# Side-chain substitutions in a minibinder against an ERF family protein

The target was an ERF family protein from Mycobacteriales.

Target sequence: MADTKPTVVEAFSAVMAAVQAIGKGEYNKDQRFHFRGIDTVTDAVGPVLREHGVVILPTAEDIEVERYQTARGTAMQGVIVRMRYTVFGPAGDSFSGVTFGQASDAGDKAVAKAQSVAYRVFLLQGLTIPTNEPDPDASSHERVAYSQAAQDARNELEALCRELGIHPRTAMNDFAAANNGLDIRDATDPGSIRALDARYRTEHGTAPADDRRAVDDQGA

Starting binder: MKKLTKAQLALLFVAFFARRLLKGGQKGAEFEVNVKNDDGDYDYYYLYFKSESEVDAFEKELR

Predicted complex (target, then binder):
Amino acid sequence: MADTKPTVVEAFSAVMAAVQAIGKGEYNKDQRFHFRGIDTVTDAVGPVLREHGVVILPTAEDIEVERYQTARGTAMQGVIVRMRYTVFGPAGDSFSGVTFGQASDAGDKAVAKAQSVAYRVFLLQGLTIPTNEPDPDASSHERVAYSQAAQDARNELEALCRELGIHPRTAMNDFAAANNGLDIRDATDPGSIRALDARYRTEHGTAPADDRRAVDDQGA
Amino acid sequence: MKKLTKAQLALLFVAFFARRLLKGGQKGAEFEVNVKNDDGDYDYYYLYFKSESEVDAFEKELR
């Protein structure tokens, strides 16, 4: 018997078809009120993902924070997150896409709310789910127990790359090359990430005008 | 008759997904694709689309 597993695209497309069938079977006047929040969409999609061997891994790639006060003087935290969602299929292939979520909160829930918004966008657009306007009221994501040091190192490296004009793609390729093909977003050892950070600082920070880089040497 | 490769199929799907994000108002659509080839290695693709026109051009190229 052939042991061919579906590709991630085949599996994700099957999820799309199954989710649309669920929506048709469950969509009516009474059930319409149950699709008002992200949790309802996530709850409907989760079992279908599992049935088709699809895993979605969220990664927060950047968090932009603004603190401000409302007209009434309430201290607020406004957050925009850049989320990458990596979709793994049964065959071991994957794709990822970036969406953004924005939320504000008087307490410490703005990041989680923003992440929920970004995930809703990813699911609704990727699976072509017809739904009402999303409600960002509740967060369905908890803190991921990643090494905090590894996440700090990634954030620092990303900031360095932005400062030096290094495309994230280049940094990912350089990390993988130095780490036996490991995706930097999956790295749990902060030392491996900091090694790349240190390498870039040495290569770019010790000589403001590298004598080899012709574009930079043009004296602009 | 013409059978698209696994990579071409994944890239077309990502283009479809990217178009929906751009239509929804996202200012750019960024994707990565890792397709396992017959040798067991990954073919890696990085995609960034600034507009639906860029998606259209990309899809034409994959035909």

All structures and binding outcomes here were predicted by computation, and none was measured.

## R20->E and E30->D

In the starting binder, the first baseline, helix residue R20 hydrogen-bonded to target Q125 and touched T128. Strand residue E30 formed salt bridges with target R82 and R84. Predicted binding was much weaker. The pose shifted, and although D30 kept both bridges, E20 lost the hydrogen bonds, making it the likelier cause.

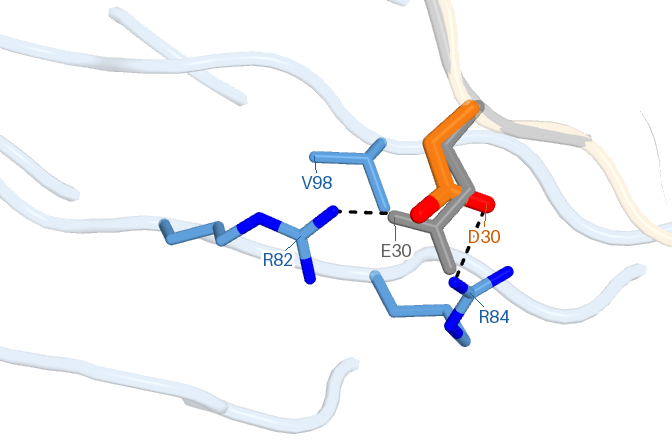
E30->D near target R82, R84 and V98, with the old binder overlaid on the new pose (old side chain gray, new orange, target residues blue). The close-ups each come from a single predicted structure, whose polar contacts are dashed; the text counts only contacts that most of the models share.

## V14->G and E32->H

The binder's helical V14 rested against target F95, while strand residue E32 bridged to target R84. This variant came out far behind in the prediction. H32 offered only a hydrogen bond in place of the salt bridge, and both G14 and binder F17 lost contact with F95. Glycine may also have loosened the helix.

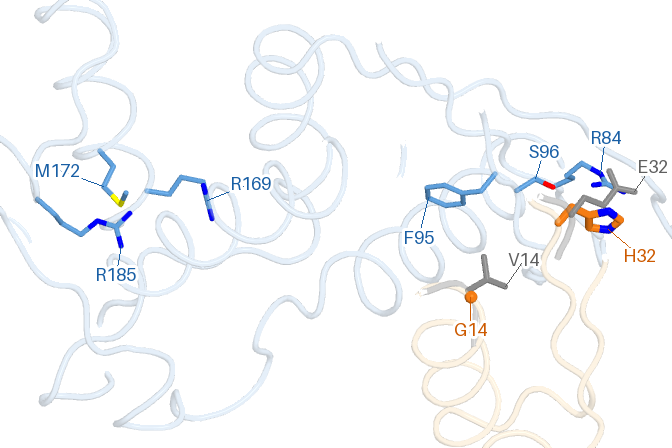
E32->H and V14->G with target R84, F95 and S96.

## R20->E and F31->T

Binder R20 held target Q125, and F31, on the first strand, lay over target G97. Together the substitutions were expected to hurt badly. No reliable complex emerged, perhaps reflecting lost hydrogen bonds, lost aromatic bulk, or both.

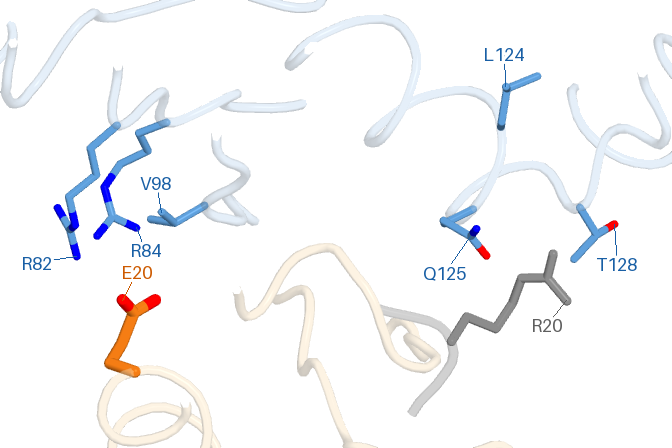
R20->E, overlaid on the baseline pose, with target L124, Q125 and T128.

## E30->Q and F31->Y

These binder neighbors contacted target R82 and R84 (E30) and G97 (F31). The prediction put the variant far behind, without a dependable pose. Glutamine removed a charge that complemented the arginines, while tyrosine may have pushed a hydroxyl into nonpolar surroundings.

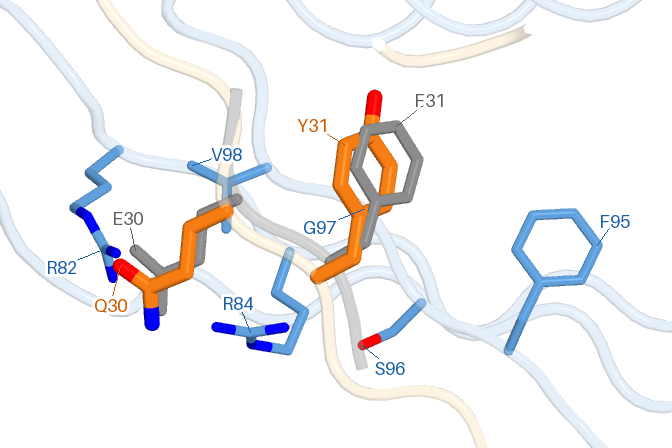
E30->Q and F31->Y, overlaid on the baseline pose, with target R82, R84 and G97.

## F17->Y, K36->Q and Y42->F

The binder's helical F17 nestled among target F95, F122, Q125 and G126. On the strands, K36 grazed target A91 and D93, and Y42 leaned on D93. Predicted binding fell sharply, and the binder's placement became uncertain. Burying a hydroxyl at position 17 was a plausible, though unisolated, cause.

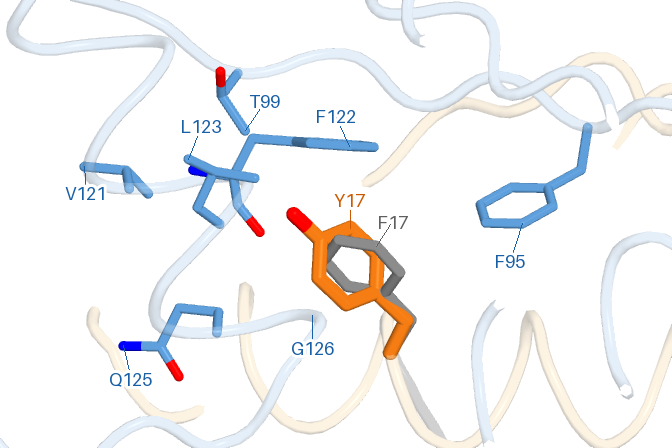
F17->Y, overlaid on the baseline pose, with target F95, F122, Q125 and G126.

## E30->Q, N34->L and K36->P

Along the binder's first strand, E30 bridged the target arginines, N34 paired with the backbone of target S94, and K36 skimmed D93. The result was much weaker predicted binding. Backbone pairing survived and P36 touched D93, but Q30 traded two salt bridges for a hydrogen bond to R82. That probably outweighed the new packing, though proline may also have strained the strand.

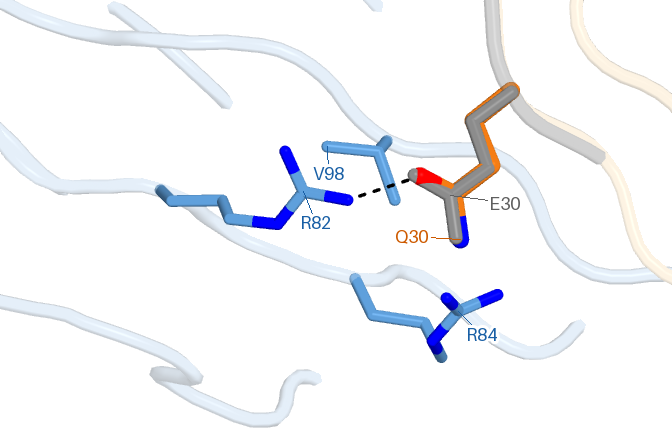
E30->Q with target R82, R84 and V98.

## A10->R, F13->G and E30->R

In the binder helix, A10 brushed target V9, and F13 sat against V9, F12 and F95. Binder E30 faced target R82 and R84. The variant trailed far behind in the prediction and found no convincing pose. Removing a hydrophobic anchor and placing arginine beside arginines could each explain this.

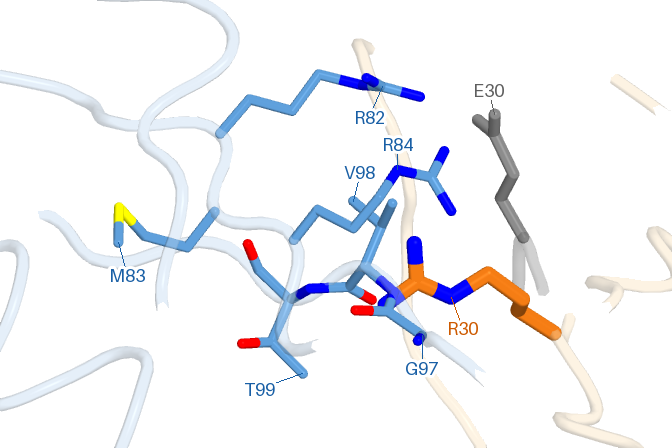
E30->R, overlaid on the baseline pose, with target R82, R84 and V98.

## A10->P and F31->W

Binder A10 lay at the edge of target V9, and F31 covered target G97. These changes were expected to hurt greatly. The complex could not be modelled reliably: proline may have disrupted the helix, or tryptophan may have been too bulky.

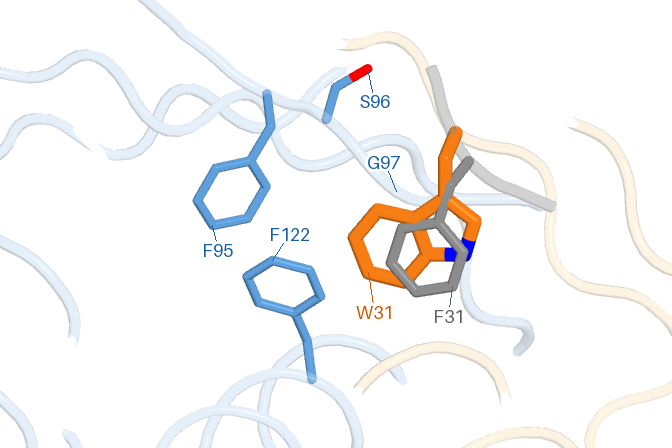
F31->W with target F95, S96, G97 and F122.

## G24->A and G28->Y

Neither binder glycine, G24 in the helix or G28 in the following loop, touched the target consistently. Predicted binding was stronger, and this variant became the baseline. Y28 hydrogen-bonded to target R82 and lay against F100, while A24 just reached Q125. Tyrosine's ring and hydroxyl probably suited this mixed surface, and alanine may have steadied the helix.

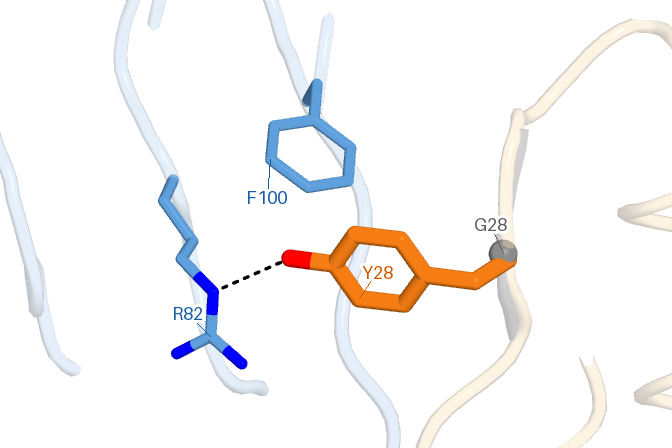
G28->Y with target R82 and F100.

## K36->R and Y46->R

Binder K36 only grazed target A91 and D93, and Y46, on the second strand, made no lasting contact. Predicted binding was essentially unchanged, so the baseline stayed. Neither arginine engaged the target steadily, which probably explained the indifference.

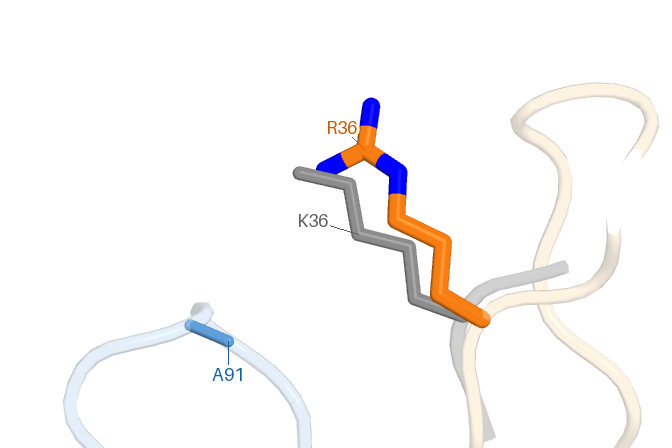
K36->R with target A91.

## K27->P, V35->I and D41->K

Binder K27 in the loop and D41 on the second strand had no steady target partners, while V35 brushed target D93. The variant finished level in the prediction and was not kept. P27 skimmed target F100 and I35 still skimmed D93, contacts apparently too marginal to matter.

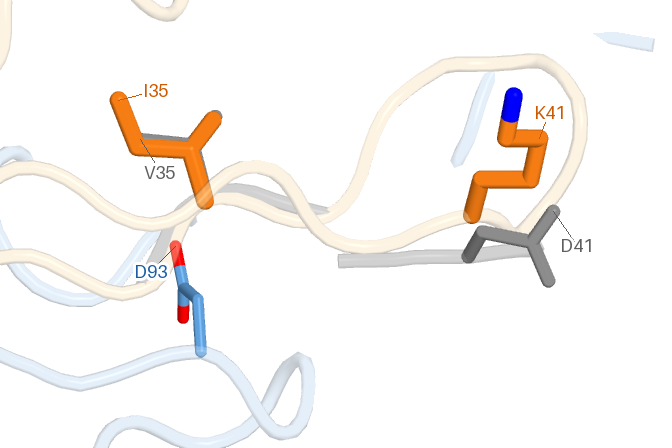
V35->I and D41->K with target D93.

## F17->Q, E30->K and Y42->E

Binder F17 filled the site beside target F95 and F122, and E30 bridged R82 and R84. Binder Y42 now touched target D93 and hydrogen-bonded to the G92 backbone. Binding was predicted to be far weaker, with no trustworthy pose. Each substitution plausibly contributed, by making a hydrophobic anchor polar or by bringing like charges together.

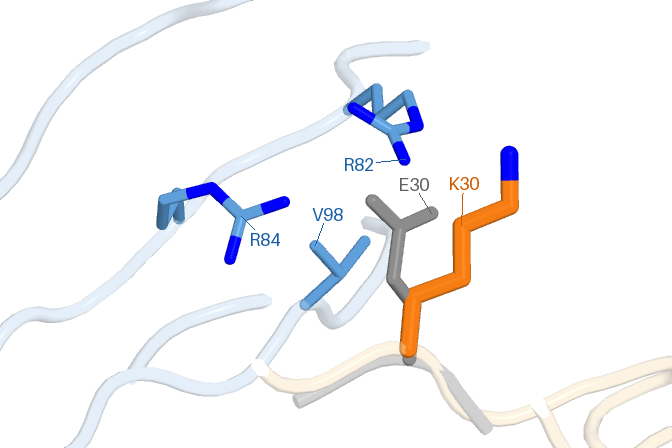
E30->K, overlaid on the baseline pose, with target R82, R84 and V98.

## V33->L, S53->A and E61->S

Binder strand residue V33 rested on target F95, whereas S53 and E61, in the second helix, lacked steady contacts. The prediction barely moved, and the baseline stood. L33 retained the F95 contact, which binder F31 gained and V14 lost, suggesting an even exchange.

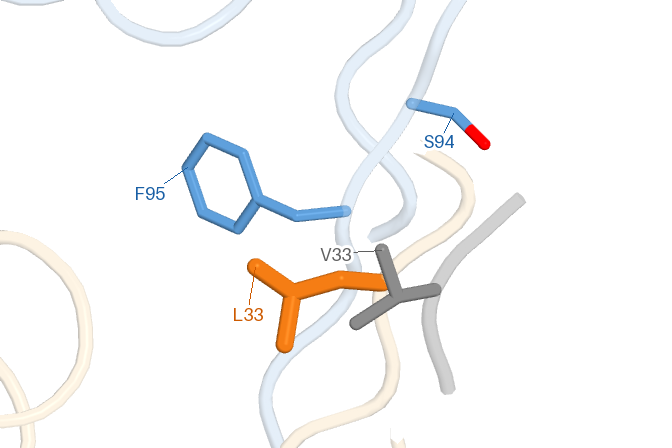
V33->L with target S94 and F95.

## K6->R, K27->P and V33->L

The binder's helical K6 touched target T7, K27 had no regular partner, and V33 met target F95. This combination came out ahead in the prediction and became the baseline. R6 added a salt bridge to target E10, P27 settled against F100, and L33 stayed on F95. Since P27 and L33 had each appeared in neutral variants, R6 was the likeliest contributor, although the three may have cooperated.

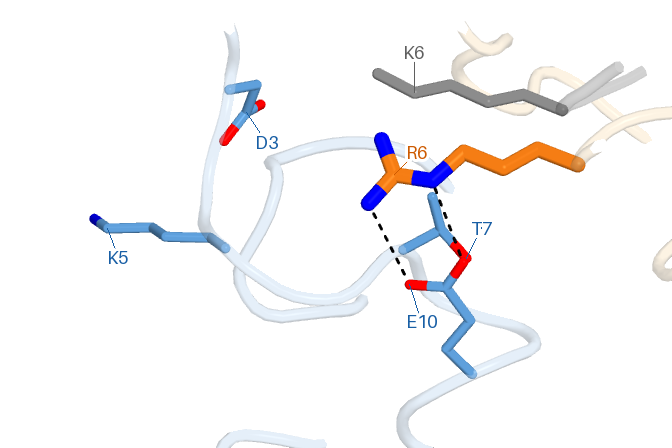
K6->R with target D3, K5, T7 and E10.

## R20->N, E30->D and E32->D

Binder R20 hydrogen-bonded to target Q125, E30 bridged R82 and R84, and E32 bridged R84. Predicted binding remained about the same, leaving the baseline in place. N20 kept the bond to Q125's backbone, and both aspartates reached R84, although the polar contacts with R82 disappeared. This tolerance of D30 suggested that R20->E had driven the first variant's loss.

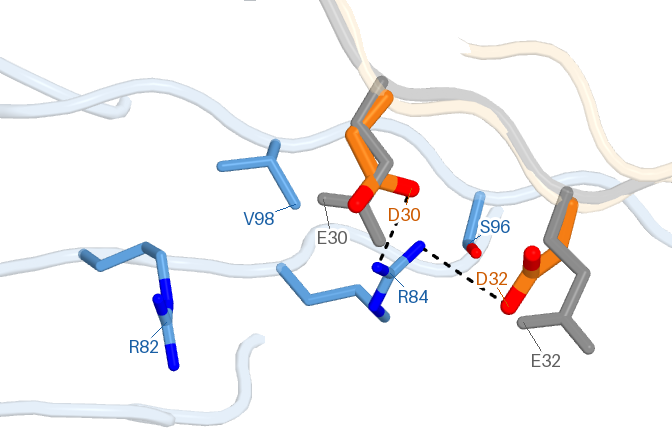
E30->D and E32->D with target R82, R84, S96 and V98.

## What the target wants from a binder

The best design carried K6->R, G24->A, K27->P, G28->Y and V33->L. It had a confidently modelled interface and far stronger predicted binding than the starting binder.

Final binder: MKKLTRAQLALLFVAFFARRLLKAGQPYAEFELNVKNDDGDYDYYYLYFKSESEVDAFEKELR

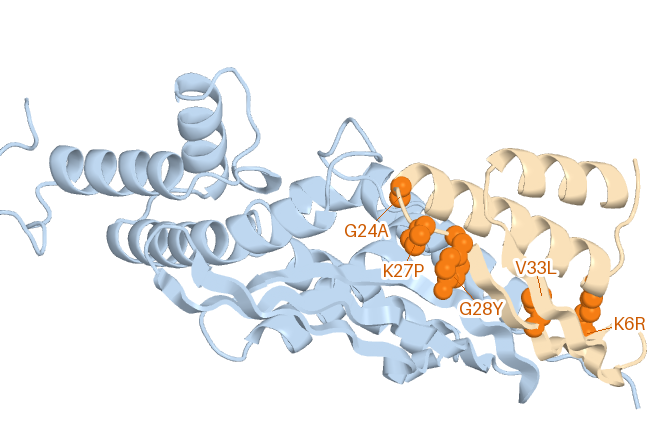
The final complex, with the target pale blue, the binder pale orange and side chains that differ from the start as orange spheres.

The predictions favored a binder strand pairing through positions 30, 32 and 34 with the backbone of target V98, S96 and S94. Acids at 30 and 32, either glutamate or aspartate, suited target R82 and R84. Binder F13, F17, F31 and L33 supplied hydrophobic cover around target F95, and arginine or asparagine at 20 bonded to Q125's backbone. At the margins, the favored designs placed R6 by target E10, A24 by Q125, and P27 and Y28 on F100.

Because substitutions always came in groups, the warnings were inferences. The predictions argued against neutral or positive residues at binder position 30, glutamate at 20, replacing F13, F17 or F31, and introducing glycine or proline into the contact helix.